Mutational analysis of a nanobody designed against a Pectinatus phage protein

The target was a putative phage protein from Pectinatus, annotated with a predicted role in DNA packaging.

Target sequence: MIVEITETKTYLRVDGDYDDALIKGLMLAGQEICLGILRVEESEADAKNEQLRTAIFYAVSYLYEHREEADHAALVRTLKALLSSIRKEAF

Starting nanobody, numbered sequentially along the chain: QVQLVESGGGLVQPGGSLRLSCAASGIRILMLEAGWYRQAPGKQRELVARSNIAGITDYADSVKGRFTISRDNDKSTVYLQMNSLKPEDTAVYYCNIDFLNYDDGEVSNSWGQGTQVTVSS

In silico complex, binder last:
């Protein structure tokens, strides 16, 4: 997993462990979307790349706030913009 | 284009069970949200169950405890297990999937053609 739960919870401004299972699910979801946009497997991704990490945090935050009404097209458009600086996956 | 193929519908007695499947084919996709909807004659299409990419599910009140949505991301397939079926469950059941197309990086939505479920004695 590219991001870990403690830093993700800091990004979300979540205290305590009540939502840990939900947040872990969203971390996987956000990562899968970003890797899909980049067309890479996790093993091919640079886990230290700040733009990739920021995009994953954004996806997790968006899905956390919009669980029942997510606009996936809008989310992906934003993620493409956040990921555009990664040279090997220009979209 | 993505093709969604529903299967598993049919005629069943009250109290019976059916398992619906909706398989995506044609291109590689990531299912972002998948759901089952139904439409009885003369009625509006209604949400039955949906599951997002994080596994969060939402069910219509009329089916809670009886129906279970599940998905197999590796097979691009979503399922609906329907137990304790009642005559009011009679409808055409449609799947709907929001997906990321791995070939062009775009999000699309698609509906299946529908599968008939009939619950009667």
């Amino acid at each position: 997993m590219i991001v870990e739960i403690t830093e993700t919870k800091t990004y979300l401004r979540v205290d305590g462990d009540y939502d840990d299972a939900l947040i872990k699910g969203l971390m996987l979801a956000g990562q899968e979307i970003c890797l899909g946009i980049l067309r890479v497997e996790e093993s091919e991704a640079d886990a230290k790349n700040e733009q990739l990490r920021t995009a994953i945090f954004y996806a997790v935050s968006y899905l956390y706030e919009h669980r029942e009404e997510a606009d996936h097209a809008a989310l992906v458009r934003t993620l493409k913009a956040l990921l555009s600086s990664i040279r090997k996956e220009a979209f | 284009q993505v093709q969604l193929v529903e299967s598993g519908g049919g005629l069943v007695q009250p109290g019976g069970s059916l398992r619906l499947s909706c398989a995506a084919s044609g291109i590689r996709i990531l299912m972002l949200e998948a759901g089952w909807y139904r439409q009885a004659p003369g009625k509006q299409r209604e949400l039955v169950a949906r599951s997002n990419i994080a596994g969060i599910t939402d069910y219509a009140d009329s089916v809670k405890g009886r129906f279970t949505i599940s998905r197999d991301n590796d097979k691009s397939t979503v399922y609906l297990q329907m137990n304790s079926l009642k005559p009011e469950d009679t409808a055409v059941y449609y799947c709907n999937i929001d997906f990321l197309n791995y070939d062009d990086g775009e999000v699309s939505n698609s509906w299946g053609q529908g599968t008939q479920v009939t619950v009667s004695s």

All structures and effects on binding described here were predicted by computation, not measured.

The first variant combined N52P in CDR2 with D104N in CDR3 and ranked lower than the starting design. Nanobody residue 52 lost its marginal contact with target R67, while N104 grazed target K80 much as the aspartate had. The packing of nanobody I56 on target R67 also disappeared, as did hydrogen bonds to target H72 and R39. Proline may have distorted CDR2, although its effect was not isolated. The starting sequence remained the working design.

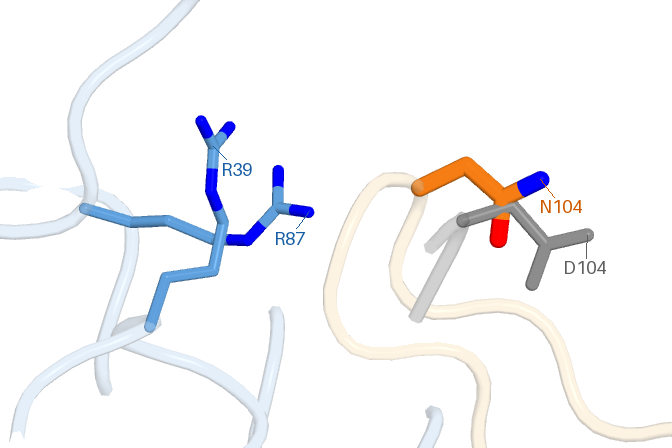
D104N with target R39 and R87, showing the old side chain in gray, the new one in orange and target residues in blue. These views use one predicted model apiece and draw its polar contacts as dashes; the description keeps to bonds found in a majority of the models.

L32Y in CDR1, together with L100S in CDR3, was predicted to impair binding severely. The first leucine had rested against target I33 and H72, and the second against target G36. The variant could not be placed reliably, so its contacts were unknown. Added bulk at one site or lost hydrophobic surface at the other could have been responsible.

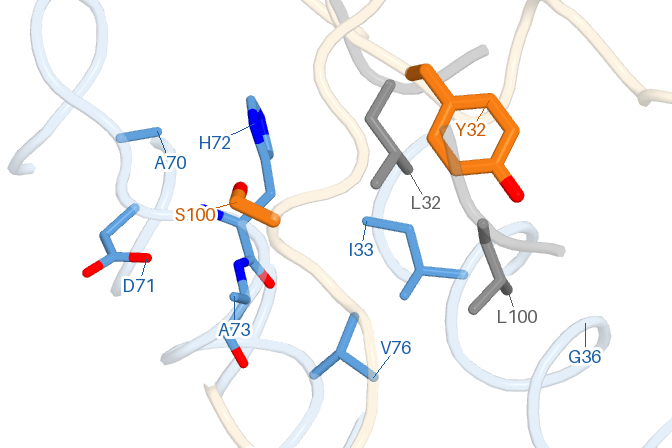
L32Y and L100S laid onto the earlier design's pose, with target residues including I33, G36 and H72.

Pairing L30R in CDR1 with E106P in CDR3 was predicted to be deleterious. In the working design, L30 packed against target E32 and I33, and E106 formed a salt bridge with target K80. No dependable binding geometry emerged for the variant. Proline cannot supply that salt bridge, and arginine puts a charge where a nonpolar side chain had been, so either mutation may have contributed.

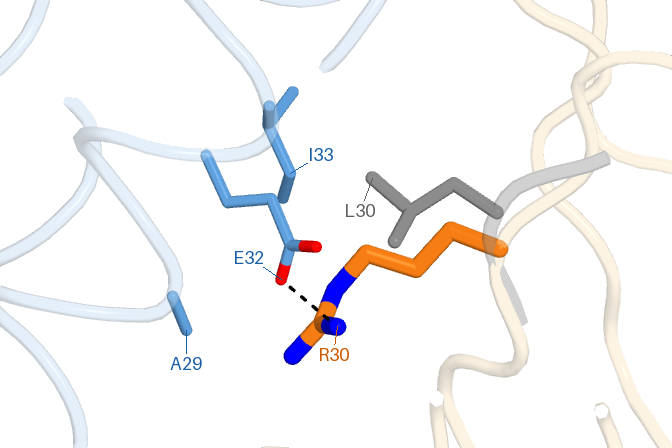
L30R with target A29, E32 and I33.

The single CDR3 mutation F99L ranked lower than the working design. Neither side chain made a persistent contact with the target, yet the hydrogen bonds from nanobody D98 to target H72 and from the nanobody G105 backbone to target K80 were lost. The phenylalanine may therefore have acted indirectly, by supporting the shape of the loop.

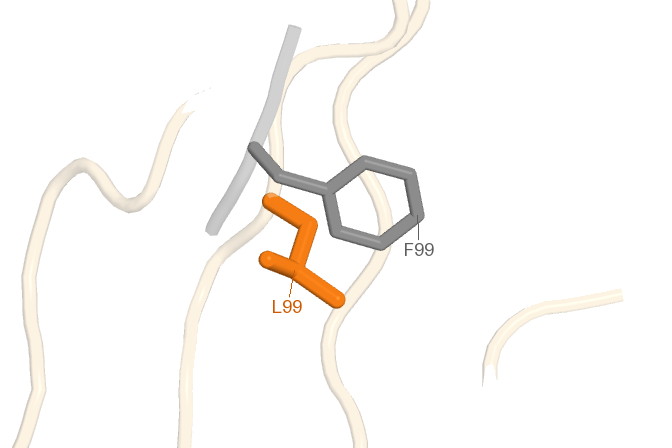
F99L, with no target residue close enough to be drawn.

D98Y and D104S, both in CDR3, were together predicted to be neutral and were not retained. Tyrosine packed against target H72 in place of the aspartate's hydrogen bond, while serine gave up a glancing contact with target K80. One type of interaction with the histidine may have substituted for another, though opposing effects of the two mutations could not be excluded.

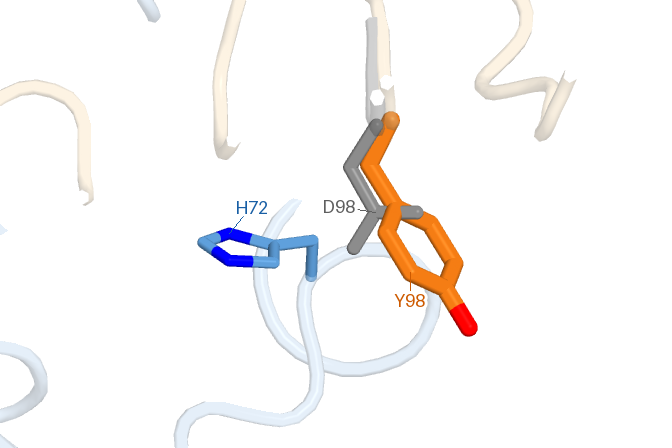
D98Y with target H72.

A variant carrying L100A and D103Y in CDR3 ranked far lower. L100 had lain against target G36, and the backbone of D103 had formed a hydrogen bond with target R39. The new complex was too uncertain for contacts to be assigned. Glycine leaves an exposed patch on a helix that alanine may be too short to cover, although the bulky tyrosine could also have disturbed the loop.

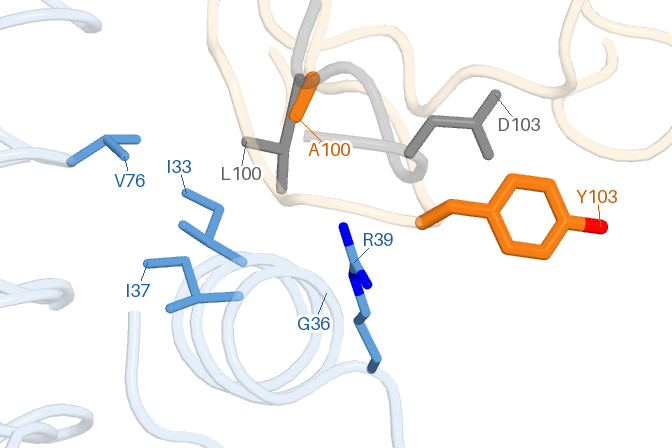
L100A and D103Y laid onto the earlier design's pose, with target residues including G36, R39 and V76.

The combination of N52T in CDR2 and G105V in CDR3 was predicted to improve binding. T52, like the asparagine, only brushed target R67. V105 preserved the backbone hydrogen bond to target K80 and added packing against target I37 and K80, while nanobody L100 gained contact with target V76. Unlike glycine, valine offers a nonpolar side chain to an isoleucine and to the aliphatic stem of a lysine. This was a plausible source of the gain, but it was not separated from N52T. Both mutations entered the working design.

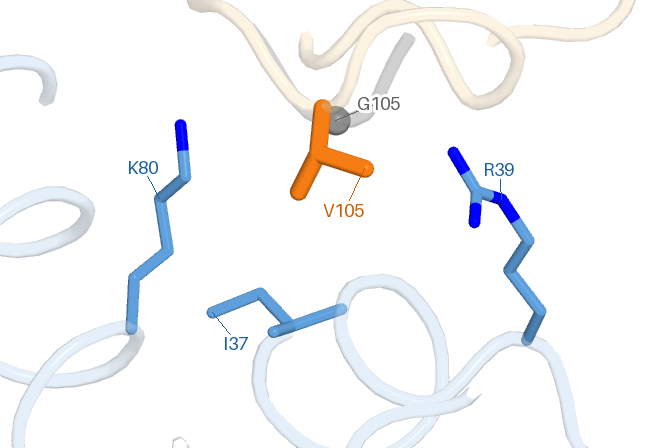
G105V with target I37, R39 and K80.

With R28G in CDR1 and D98E in CDR3, the next variant ranked higher and became the working design. Nanobody residue 28 had no lasting contact with the target in either form. E98 kept the hydrogen bond to target H72 and also packed against it, presumably helped by its extra methylene group. Contacts from nanobody L100 to target G36 and from nanobody V107 to target H72 were lost. Closer engagement of the histidine by E98 could explain the gain, but an effect of glycine on the shape of CDR1 remained possible.

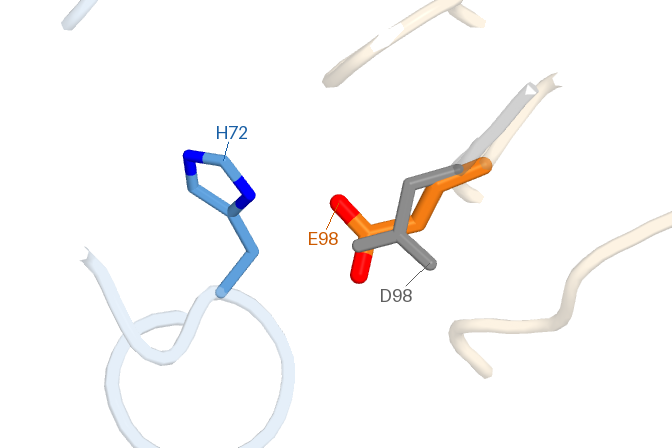
D98E with target H72.

L32K in CDR1 and L100F in CDR3 were jointly predicted to diminish binding sharply. In the working design, L32 contacted target I33 and H72, and L100 contacted target V76. The variant adopted no trustworthy orientation on the target. Burying a lysine beside an isoleucine would be costly, and a rigid aromatic ring might not fit where leucine had, but these explanations could not be distinguished.

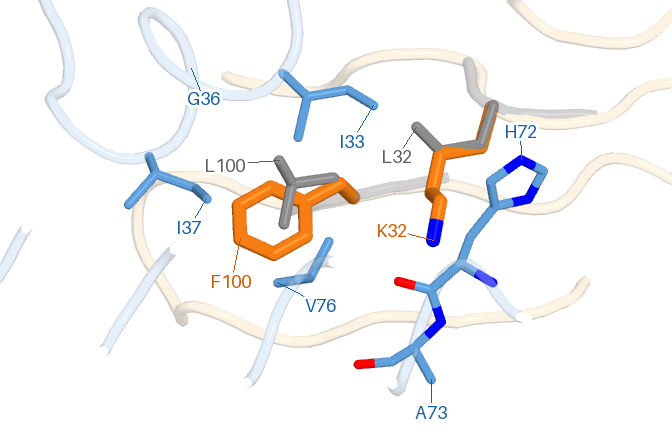
L32K and L100F laid onto the earlier design's pose, with target residues including I33, H72 and V76.

On its own, the CDR3 mutation D104T was predicted to be beneficial, and it was carried forward. The aspartate had grazed target K80, whereas threonine made no consistent target contact. Elsewhere, nanobody A54 gained packing against target L63, and nanobody L100 recovered its contact with target G36. The benefit thus appeared indirect, perhaps arising from a change in the preferred conformation of CDR3.

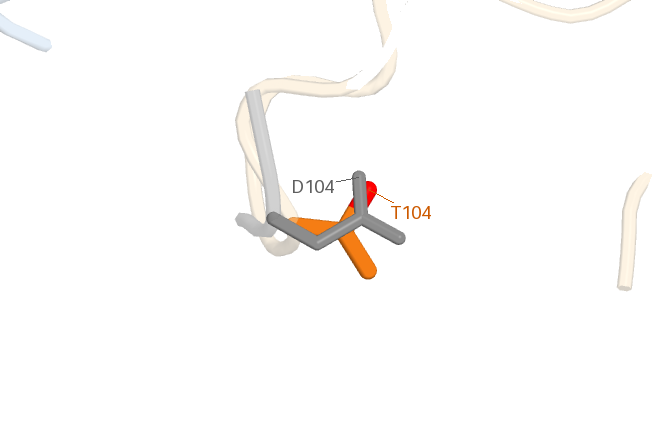
D104T, with no target residue near enough to be drawn.

I53V in CDR2 ranked far lower than the updated working design. Isoleucine had packed against target A29 and I33, while valine contacted target L63 instead. Nanobody A54 lost its own contact with that leucine, and the changes extended to CDR3, where L100 moved from target G36 to target I33 and V76, and V105 lost its backbone hydrogen bond to target K80. Such a response to the removal of one carbon suggested that the full isoleucine side chain helped seat the nanobody on the helix.

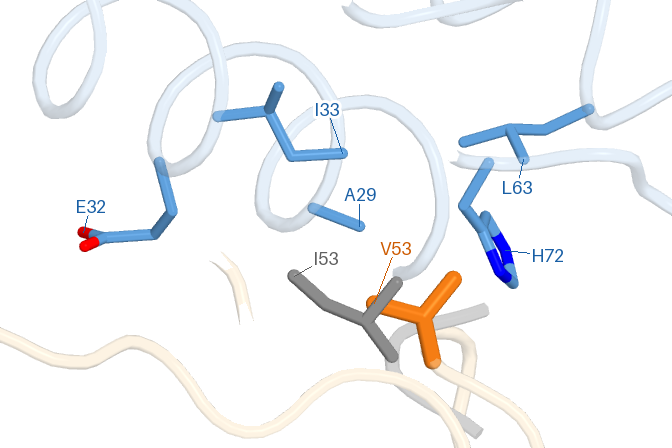
I53V with target residues including A29, I33 and L63.

Introducing L100E and T104Y into CDR3 was predicted to be strongly deleterious. E100 exchanged the leucine's contact with target G36 for salt bridges to target R39 and K80 and packing against the latter. Y104 added a backbone hydrogen bond to target K80, where threonine had made no stable contact. However, nanobody L30, L32 and I53 lost their packing against target E32, I33 and A29, respectively. The new polar interactions seemed to come at the expense of the nonpolar fit, although neither mutation was examined alone.

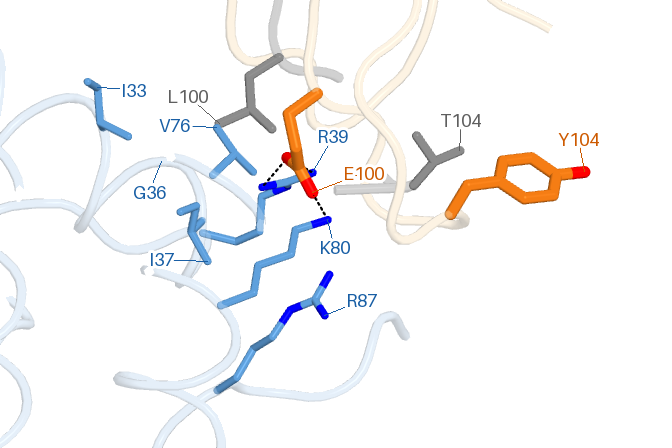
L100E and T104Y with target residues including G36, R39 and K80.

The CDR3 pair Y102T and D103S was predicted to impair binding. T102 maintained the tyrosine's contact with target G36 and added one with target R39, which nanobody residue 103 only skimmed before and after. Nanobody L100 shifted from target G36 to V76, A54 parted from target L63, and V105 lost its backbone hydrogen bond to target K80. These wider losses may have outweighed the local gain.

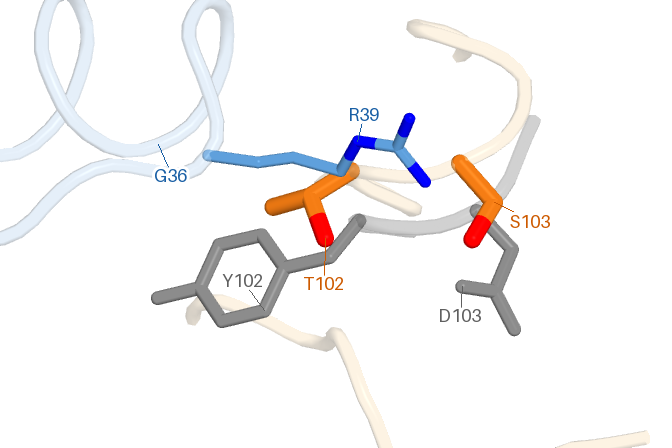
Y102T and D103S with target G36 and R39.

Y102E alone was predicted to be neutral, leaving the working design unchanged. Glutamate still lay against target G36, and its backbone formed a hydrogen bond with target R87, which nanobody V105 also reached. In exchange, target K80 lost its hydrogen bond with nanobody V105 and its salt bridge with nanobody E106. The gains and losses appeared to balance, and an aromatic ring seemed dispensable at position 102.

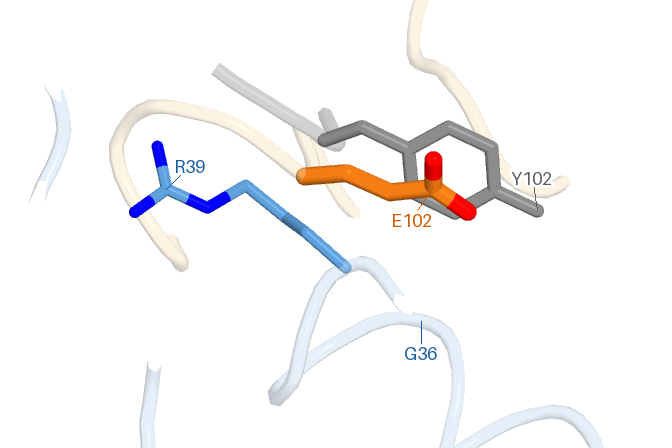
Y102E with target G36 and R39.

In CDR2, the reversion T52N combined with A54I ranked much lower. N52 formed a hydrogen bond to the backbone of target R67, whereas T52 had by this stage no persistent contact. I54 packed against target G25 and L26 rather than L63, and the hydrogen bond from nanobody R50 to the backbone of target E68 disappeared. The larger side chain at position 54 may have displaced the loop, but the reversion could also have contributed.

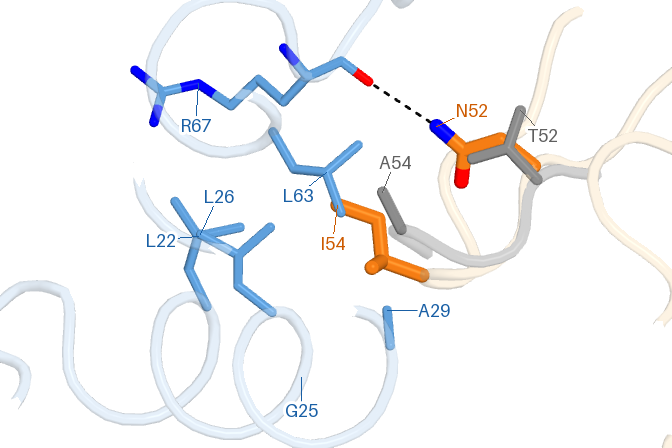
T52N and A54I with target residues including G25, L26, L63 and R67.

I56T in CDR2 with Y102L in CDR3 ranked about level with the working design and was not adopted. Isoleucine had packed against target R67 and E68, while threonine kept the latter contact and formed a hydrogen bond to the backbone of target R67. L102 covered target G36 as tyrosine had and added a backbone hydrogen bond to target R39. Both positions kept their partners, which may explain the tolerance.

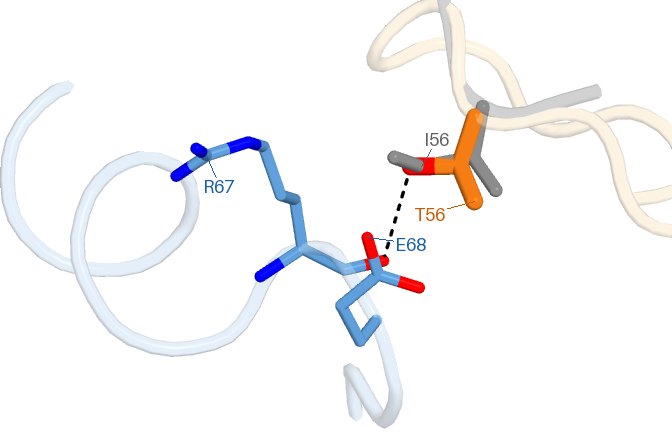
I56T with target R67 and E68.

Together, L30R in CDR1 and I53Q in CDR2 were predicted to diminish binding. Where leucine had rested on target E32 and I33, R30 formed a salt bridge with the glutamate and packed against target A29 and I33. Q53 gave up the isoleucine's contacts with those two nonpolar residues for a hydrogen bond to target H72. Nanobody T52 and A54 gained contacts with target R67, and L100 with target V76, but nanobody L32, A54 and L100 lost target I33, L63 and G36, respectively. Added polar bonds again seemed not to compensate for disrupted packing.

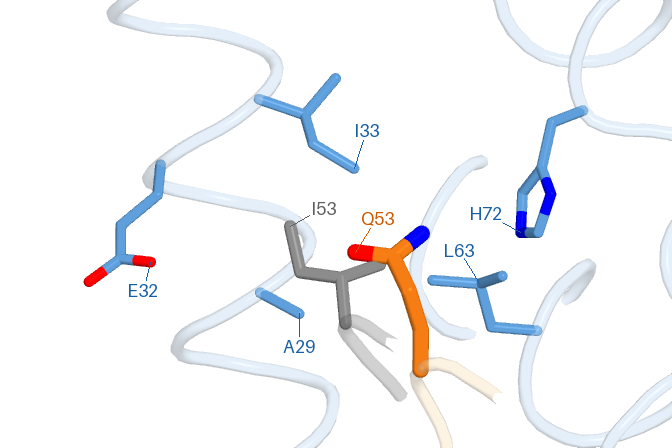
I53Q with target residues including A29, I33 and H72.

As a single mutation, L32Y in CDR1 was predicted to impair binding severely. Leucine had fitted against target I33 and H72, and with tyrosine no reliable complex was obtained. The site probably could not accommodate the larger, more polar ring. This mutation might therefore have sufficed to explain the earlier result for L32Y with L100S.

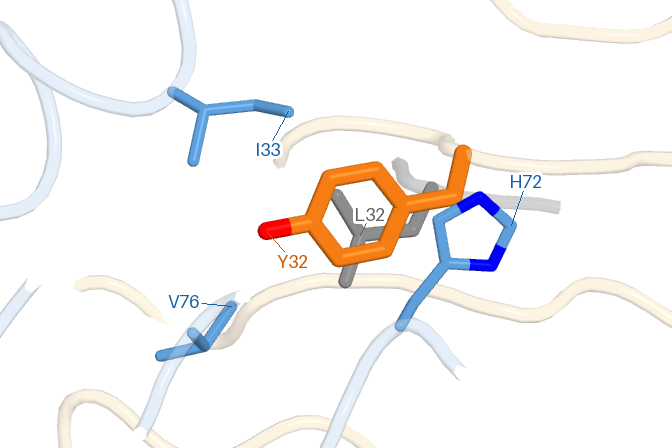
L32Y with target I33, H72 and V76.

The best design overall was the one obtained with D104T, and it carried R28G, N52T, D98E, D104T and G105V. It ranked far higher than the starting nanobody, and its interface was predicted with confidence.

Final nanobody sequence: QVQLVESGGGLVQPGGSLRLSCAASGIGILMLEAGWYRQAPGKQRELVARSTIAGITDYADSVKGRFTISRDNDKSTVYLQMNSLKPEDTAVYYCNIEFLNYDTVEVSNSWGQGTQVTVSS

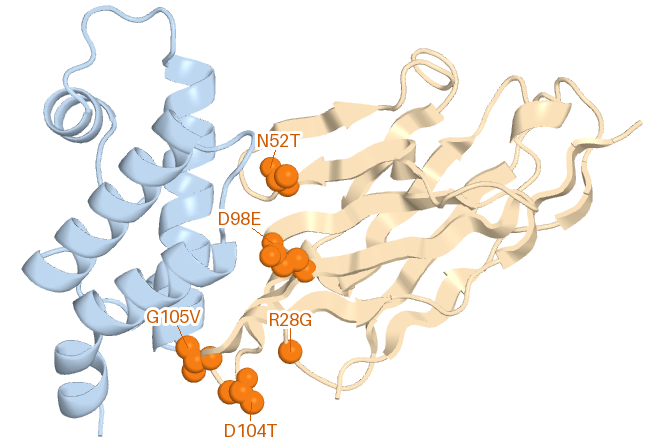
The final complex, with the target in pale blue, the nanobody in pale orange and the side chains that differ from the start as orange spheres.

Taken together, the predictions favored closely fitting aliphatic side chains along the target helix bearing A29, I33, G36 and I37. The clearest cases were nanobody L32 and I53, where single mutations to tyrosine and valine, respectively, caused large predicted losses. Leucine also appeared preferable at nanobody positions 30 and 100, as did a small alanine at position 54 beside target L63, though these were only mutated in pairs. In CDR3, the favored arrangement placed E98 against target H72, V105 against target I37 and K80, E106 in a salt bridge with target K80, and V107 on target A73 and V76. Nanobody R50 and I56 engaged the target loop at R67 and E68.

The predictions allowed some latitude at nanobody positions 56 and 102, and preferred F99 to leucine and T104 to aspartate even though neither made a lasting target contact. They generally disfavored variants that enlarged, shortened or charged the central nonpolar residues, even when new salt bridges or hydrogen bonds formed in return.